# Redesigning a minibinder against a Dermacoccus DUF4259 protein

The target was a DUF4259 domain-containing protein from Dermacoccus.

Target sequence: MNTQGVEVGGSGGTEEWGMQPAHPSFAAHFTDPMYNDPADEWAPFGSDEAADVLAEWEERRDALTSSTRLRDMYDSEKDWQESVSEIGTSPLDTDDEATWVVARAFTLLRLTGQIDDEGKAVALRGLDRLLQETDNAREYVQQKRDLESWRNPTE

Starting minibinder: MTLEERMRLVAREIISRLAEMEDEDVEEFLGRVKSPRKLEFLLEFLENSPNNSEKYRHIKEVVERLLEEFRRREQ

Here is the predicted structure of the unmutated complex.
Amino acid sequence: MNTQGVEVGGSGGTEEWGMQPAHPSFAAHFTDPMYNDPADEWAPFGSDEAADVLAEWEERRDALTSSTRLRDMYDSEKDWQESVSEIGTSPLDTDDEATWVVARAFTLLRLTGQIDDEGKAVALRGLDRLLQETDNAREYVQQKRDLESWRNPTE
Amino acid sequence: MTLEERMRLVAREIISRLAEMEDEDVEEFLGRVKSPRKLEFLLEFLENSPNNSEKYRHIKEVVERLLEEFRRREQ
């Protein structure tokens, strides 16, 4: 029963779940326990989709820099533009591009400690769709609040 | 650790949490799941568990029902 309180430990990550440590700037701002919760579907890294995205970029972490943009996490400019155009176009109870865009955005933030202005704006649109889908679930309200207040720590 | 290994650890964590929840909260928590793959890992854990409690049977029933609903909707 030692899992009742989600483990709040480790500098920048939850190594018992196999997640790599978060960038210190991410950990300092995104402090809700949900940011290290692998089990809650609506937590930033808890869905199957978000787990897949995080795992992919953890394996490619050496390719990420402090200048990586959200669009750089897509295979091509075309894929990026298509994903952005498709946010919120799916029927409400079906999988939407918002899930994937938001997963990539939080992965970028977690692994690099920064997000470009365009990427942040697109992720906020994704969160608006997820809020609509879930009737303003607490997790997404907090994610939107925390992302809205995020500022990259240096220029 | 591989993604599959991570998913099995997460399945164990999910079941541990569900075991401490009221039945209504179990249904609400699992109802959030949009992926049959996650439910399949949960079912694998439950089928291999020696625990035969009424709580585990309820959790398994919910997982099985949700998997069936996914299969019906995805046809």

All structures and binding effects described here were predicted by computer, not measured in a laboratory.

## Round 1: Arg32Thr

With Arg32Thr in helix 2, the binder was predicted to bind much more loosely. The arginine had formed salt bridges with the target's Asp40 and Glu139 and lain against Glu41 and Trp42. Short, uncharged threonine kept only Trp42, and the binder's Lys34 lost its backbone hydrogen bond to Glu41. This acidic patch seemed to suit a long, positive side chain.

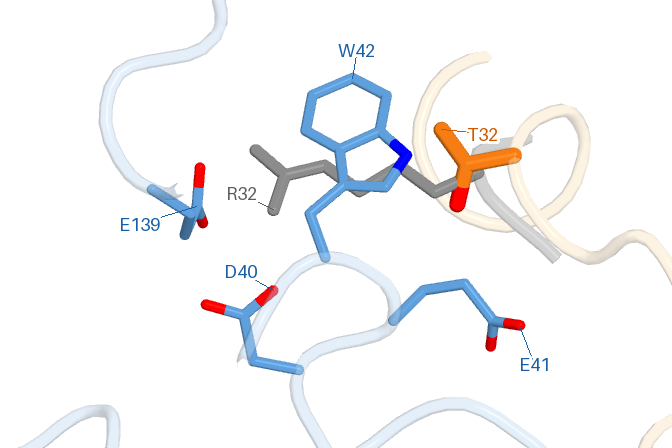
Arg32Thr near Asp40, Glu41, Trp42 and Glu139, with the old side chain gray, the new one orange and target residues blue. Here and below, any dashes link polar atoms that lie close in one sampled model; a bond that most other predictions lack is treated as absent in the text.

## Round 2: Arg32His and Arg37Lys

Judged against the starting design, the modelled hold of the Arg32His and Arg37Lys variant was far looser. Histidine, like threonine, touched only the target's Trp42. In helix 3, lysine still rested on the target's Asp48 but lost arginine's salt bridges to Asp48 and Asp52, despite keeping the charge. Either replacement could have done the damage.

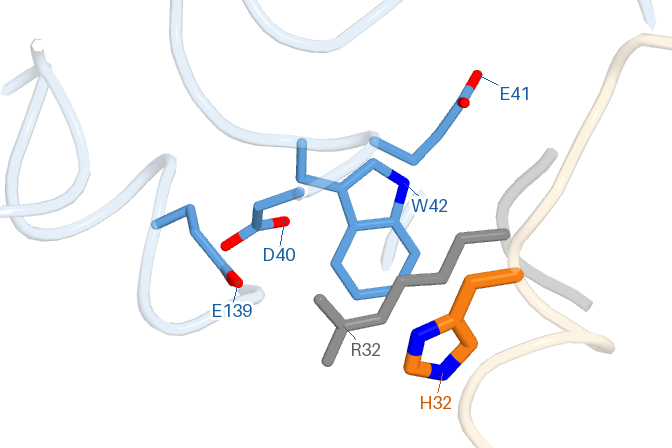
Arg32His beside the target's Asp40, Glu41, Trp42 and Glu139.

## Round 3: Glu13Leu and Glu64Ile

The variant with Glu13Leu and Glu64Ile was expected to bind about as tightly as the starting design. In helix 1, leucine extended glutamate's contact with the target's Trp17 to Pro38 and Ala39. Position 64, in helix 4, made no lasting target contact either way. The binder's Leu3 and Phe29 each lost a contact, and the pair was not kept.

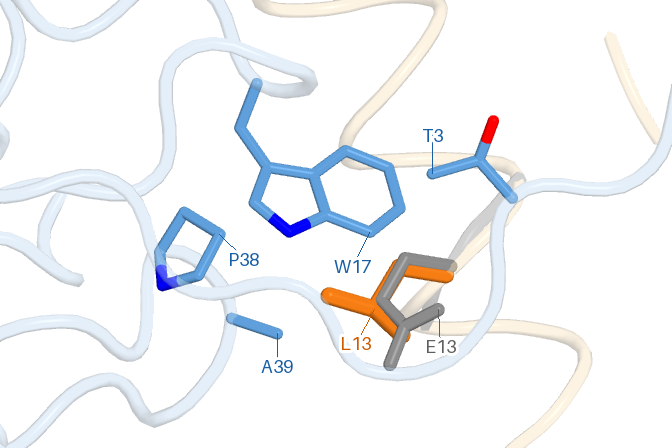
Glu13Leu with the target's Trp17, Pro38 and Ala39.

## Round 4: Glu13Leu and Arg17Gln

Of the starting design and the variant with Glu13Leu and Arg17Gln, the better predicted binder was the starting design, by far. The variant could not be placed reliably on the target. Since Leu13 had been tolerated in round 3, suspicion fell on helix 1's Arg17, whose salt bridge to the target's Asp37 a neutral glutamine could not reproduce.

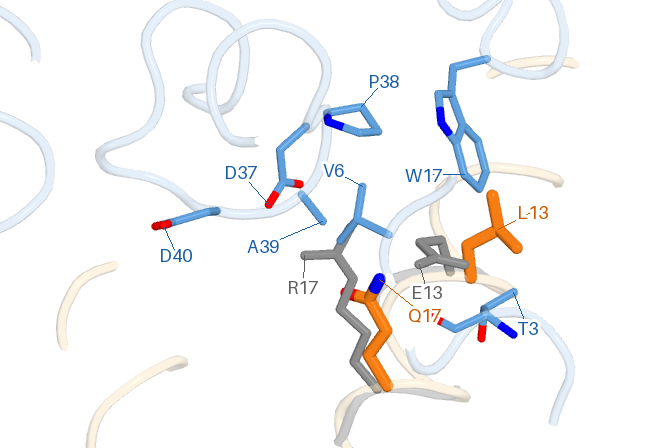
Arg17Gln and Glu13Leu laid onto the earlier design's pose, near the target's Trp17, Asp37, Pro38 and Ala39.

## Round 5: Val33Ile

Val33Ile left predicted binding essentially unaffected. This loop position only grazed the target's Glu41, with or without the extra carbon. The binder's Phe29 lost its contact with the target's Asp40, and Lys34 its backbone hydrogen bond to Glu41. The starting design remained the best so far.

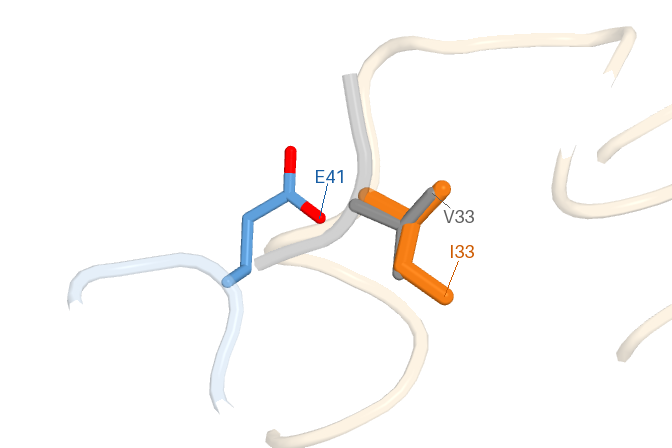
Val33Ile next to the target's Glu41.

## Round 6: Val33Ile and Lys38Arg

Carrying Val33Ile and Lys38Arg, the modelled complex appeared more stable than the starting one. In helix 3, Lys38 had made a salt bridge to the target's Glu41 and a hydrogen bond to the Gly46 backbone. Arginine kept both, added a hydrogen bond to the target's Pro38 backbone and lay against Ser47 and Asp48. The binder's Ile33 now settled onto Glu41, while Leu3 and Phe29 shed contacts.

Arginine's broad guanidinium group can donate hydrogen bonds in several directions, which probably suited this pocket of oxygen atoms. Val33Ile alone had done little, pointing to Lys38Arg or the combination. Both were carried forward.

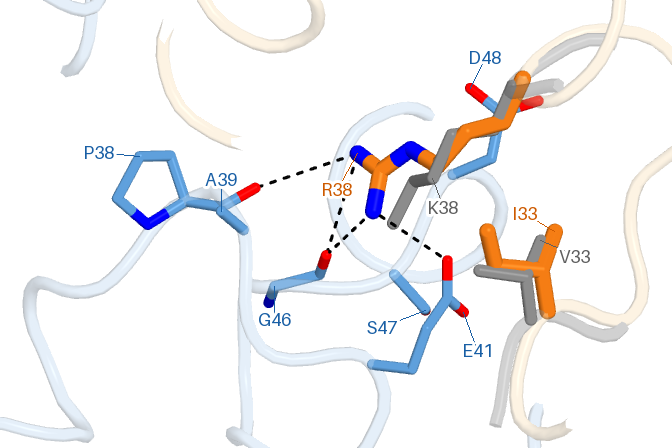
Lys38Arg and Val33Ile among the target's Pro38, Glu41, Gly46, Ser47 and Asp48.

## Round 7: Met1Lys and Arg17Lys

With Met1Lys and Arg17Lys, the binder was predicted to bind far more loosely than the best design so far, and its position on the target became uncertain. The N-terminal Met1 had rested on the target's Gly18, and Arg17 had paired with the target's Asp37. Keeping a positive charge at 17 did not protect this variant, though the two effects could not be separated.

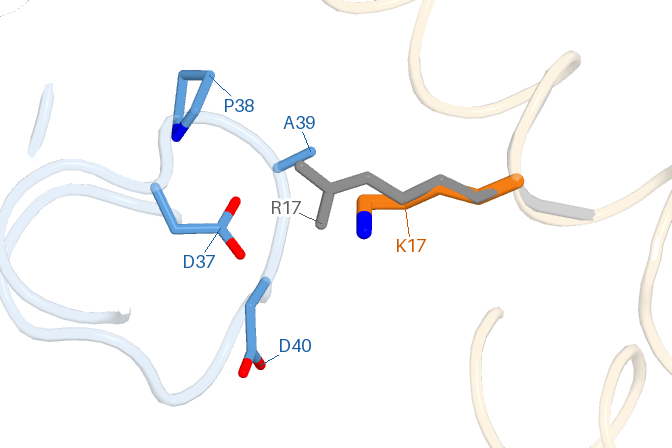
Arg17Lys laid onto the earlier design's pose, near the target's Asp37 and Asp40.

## Round 8: Met1Glu

Against the best design so far, the Met1Glu variant's computed hold was much looser, with no trustworthy pose. Methionine's modest contact with the target's Gly18 hardly explained so large a drop. Repulsion from an acidic target was possible, but would not account for the lysine variant in round 7.

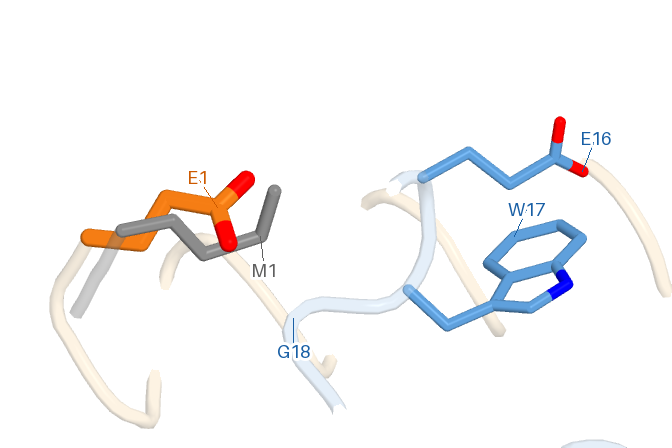
Met1Glu laid onto the earlier design's pose, beside the target's Glu16, Trp17 and Gly18.

## Round 9: Arg17Val and Arg32Ala

The variant with Arg17Val and Arg32Ala was expected to bind far less tightly than the best design so far. No dependable pose emerged. Two small, nonpolar residues had replaced the arginines that paired with the target's Asp37, Asp40 and Glu139, so lost charge pairing was a plausible cause, with each position's share unknown.

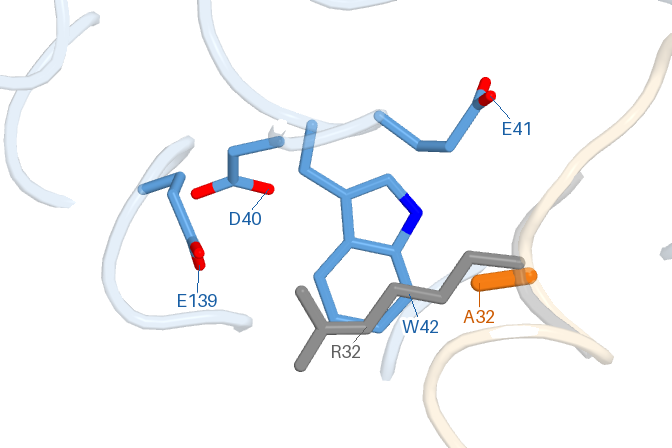
Arg32Ala laid onto the earlier design's pose, by the target's Asp40, Glu41, Trp42 and Glu139.

## Round 10: Val10Ile

Between the best design so far and its Val10Ile variant, the prediction favored neither. In helix 1, isoleucine kept valine's contacts with the target's Pro38 and Ala39 and also reached Trp17. The site evidently had room for either branched, nonpolar residue, and valine stayed.

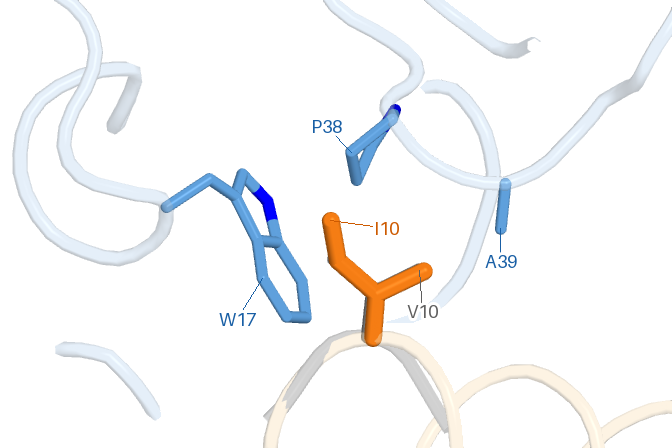
Val10Ile with the target's Trp17, Pro38 and Ala39.

## Round 11: Glu13Leu

Glu13Leu, on its own this time, improved predicted binding and was carried forward. Where glutamate had touched only the target's Trp17, leucine spanned Trp17, Pro38 and Ala39. It probably helped by covering this nonpolar patch and removing a negative charge facing an acidic target, even though the binder's Arg32 lost its salt bridge to Asp40.

The same leucine contacts had brought no net gain in round 3. That variant included Glu64Ile and lacked Ile33 and Arg38, and either difference might have mattered.

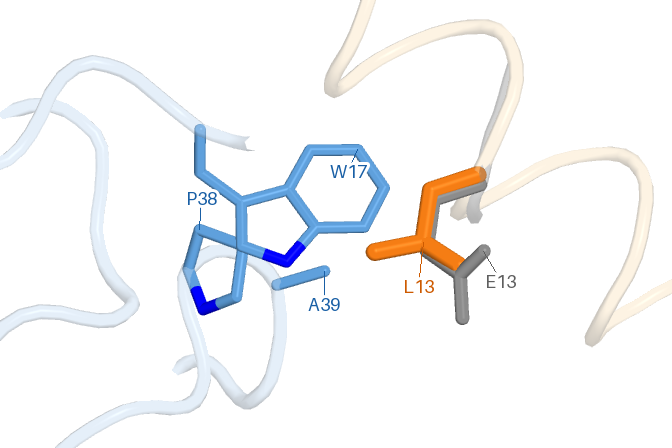
Glu13Leu against the target's Trp17, Pro38 and Ala39.

## Round 12: Arg37His

Carrying Arg37His, the modelled complex appeared far less stable than the best design so far. Arginine had bridged to the target's Asp48 and Asp52, whereas histidine, shorter and mostly neutral, only brushed Asp48. The binder's Arg32 regained salt bridges to Asp40 and Glu139, and Arg38 added a backbone hydrogen bond to Asp48, but these did not compensate.

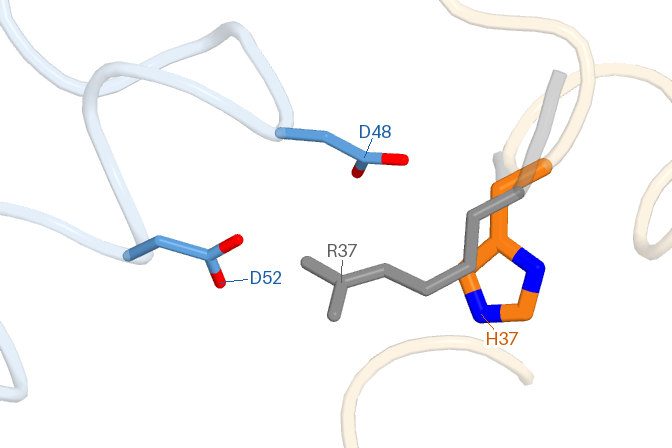
Arg37His beside the target's Asp48 and Asp52.

## Round 13: Arg32Tyr

With Arg32Tyr, the binder was predicted to bind more loosely. By now, Arg32 lay against the target's Glu41 and Trp42 without steady salt bridges. Tyrosine kept Trp42 and traded Glu41 for Thr134. Like threonine and histidine, it gave up both the Glu41 contact and a full positive charge, which may have mattered near so many acids.

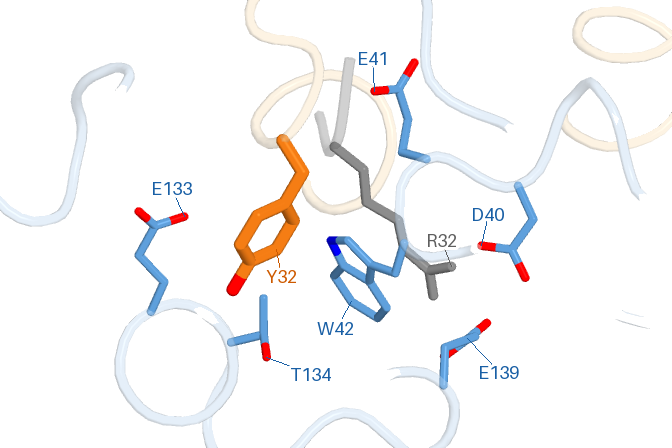
Arg32Tyr among the target's Asp40, Glu41, Trp42, Thr134 and Glu139.

## Round 14: Phe29Leu

Judged against the best design so far, the Phe29Leu variant's modelled hold was neither firmer nor looser. This helix 2 phenylalanine had come to merely skim the target's Ala39, so little was lost when leucine made no lasting contact. The binder's Arg32 regained its bridge to Glu139, but the replacement was not kept.

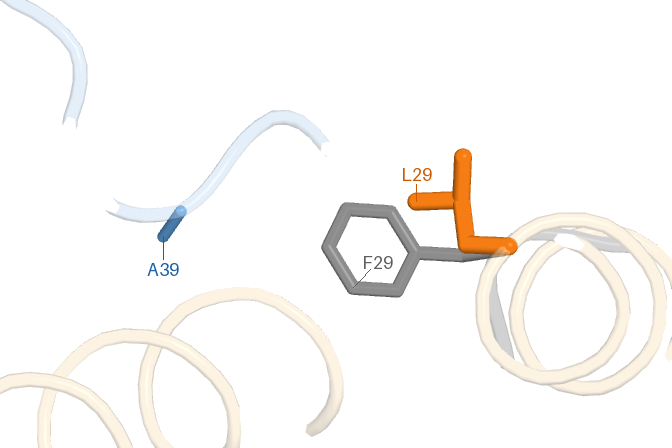
Phe29Leu near the target's Ala39.

## Round 15: Leu9Met and Asp25Glu

The variant with Leu9Met and Asp25Glu was expected to bind about as tightly as the best design so far. In helix 1, methionine lay on the target's Trp17 as leucine had. In helix 2, neither acid at position 25 engaged the target steadily. Both replacements preserved the local chemistry, and neither was adopted.

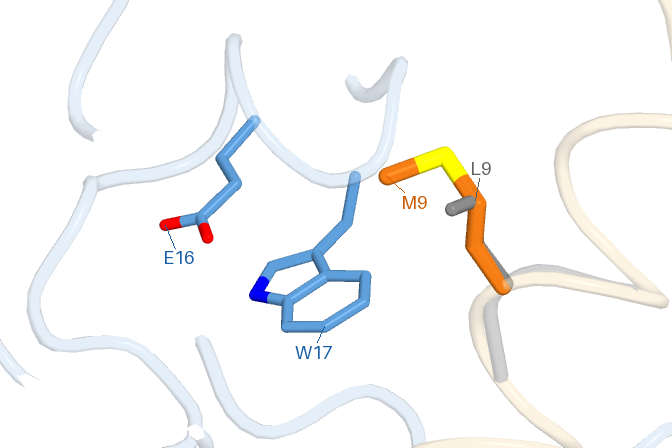
Leu9Met beside the target's Glu16 and Trp17.

## Round 16: Arg6Lys

Of the best design so far and its Arg6Lys variant, the better predicted binder was the one with arginine. Lysine preserved this helix 1 position's salt bridge to the target's Glu58 and hydrogen bond to the Gly18 backbone, but rested on Gly18 instead of Trp17. Arginine's flat guanidinium group sits well against aromatic rings, which may explain why charge alone fell short.

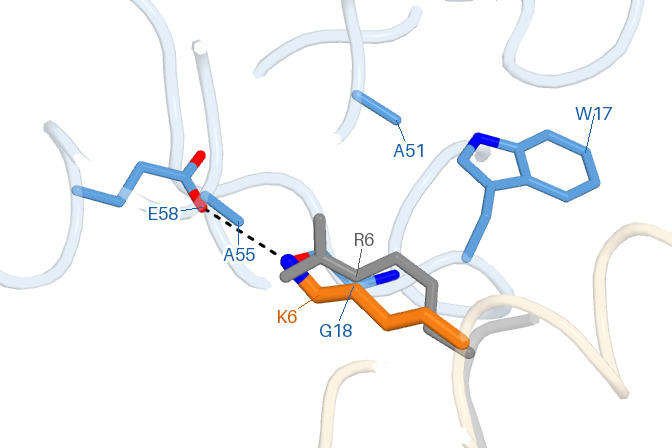
Arg6Lys with the target's Trp17, Gly18 and Glu58.

## Round 17: Phe29Asp

Phe29Asp left predicted binding about the same and was not kept. The faint contact with the target's Ala39 disappeared, as it had with leucine. That even an acid was tolerated suggested that position 29 contributed little to this interface.

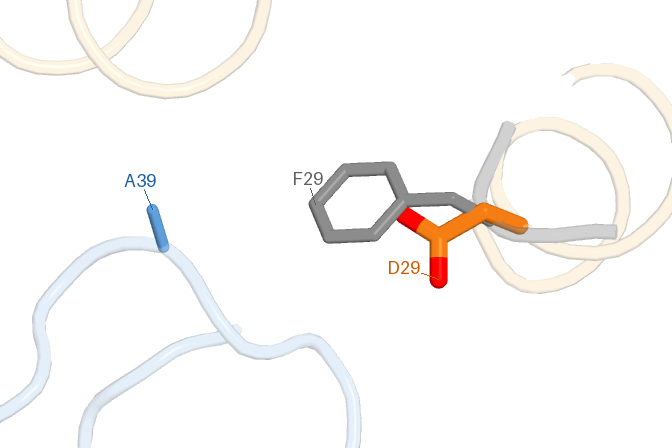
Phe29Asp near the target's Ala39.

## Round 18: Leu13Met

Carrying Leu13Met, the modelled complex appeared less stable than the best design so far. Methionine touched the same target residues, Trp17, Pro38 and Ala39, so the contacts did not explain the loss. Branched, less flexible leucine may simply have fitted more snugly.

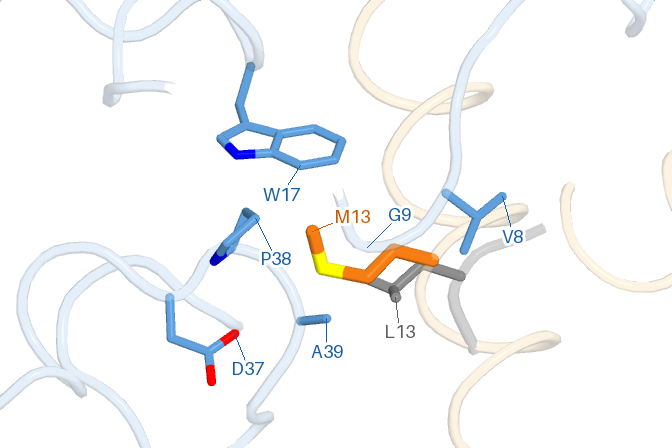
Leu13Met against the target's Trp17, Pro38 and Ala39.

## Round 19: Leu13Lys and Arg37Thr

With Leu13Lys and Arg37Thr, the binder was predicted to bind much more loosely. Lysine kept the target's Trp17 but lost Pro38 and Ala39, while threonine gave up both salt bridges and scarcely reached Asp48. The binder's Arg6, Ile33 and Arg38 each lost a contact, and renewed contacts from Met1 and Arg32 did not make up the difference. Both replacements probably hurt, though neither was tried alone.

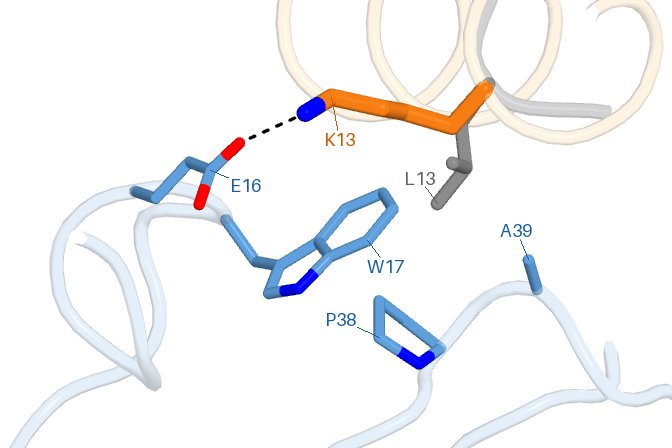
Leu13Lys by the target's Trp17, Pro38 and Ala39.

## The final design

The best design overall came from round 11 and carried Glu13Leu, Val33Ile and Lys38Arg. It was predicted to bind better than the starting design, with a confidently modelled interface.

Final sequence: MTLEERMRLVARLIISRLAEMEDEDVEEFLGRIKSPRRLEFLLEFLENSPNNSEKYRHIKEVVERLLEEFRRREQ

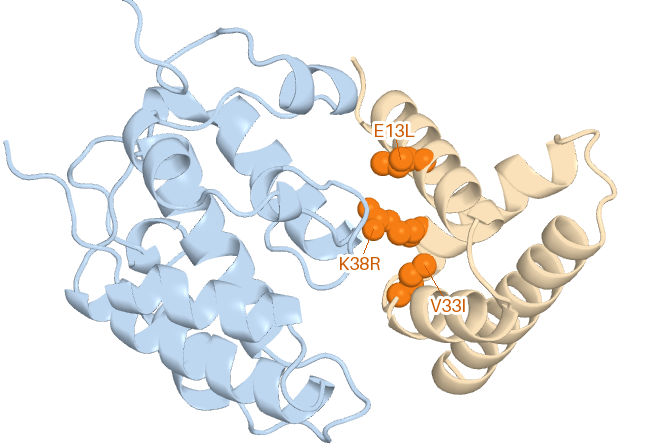
The whole final complex, with the target pale blue, the binder pale orange and the side chains that differ from the start as orange spheres.

## What this target wants from a binder

The predictions favored arginines facing the target's acids: binder Arg6 at Glu58, Arg17 at Asp37, Arg37 at Asp48 and Asp52, Arg38 at Glu41 and nearby backbone oxygens, and Arg32 along Glu41 and Trp42. The evidence was most direct at 6, 32 and 37, since positions 17 and 38 were only changed alongside others. In the binder's loop, Ile33 lay on Glu41, while the untested Lys34 and Ser35 paired with Glu133 and Asp48.

They also favored nonpolar side chains over the target's Trp17, Pro38 and Ala39, supplied by the binder's Leu9, Val10, Leu13 and Ile14. Leucine did best at 13, while 10 accepted isoleucine and 29 tolerated very different residues.

The models argued against shortening or neutralizing the interface arginines, treating lysine as their equal, or placing a charge at position 13. Charged replacements at position 1 also fared badly, for reasons that remained unclear.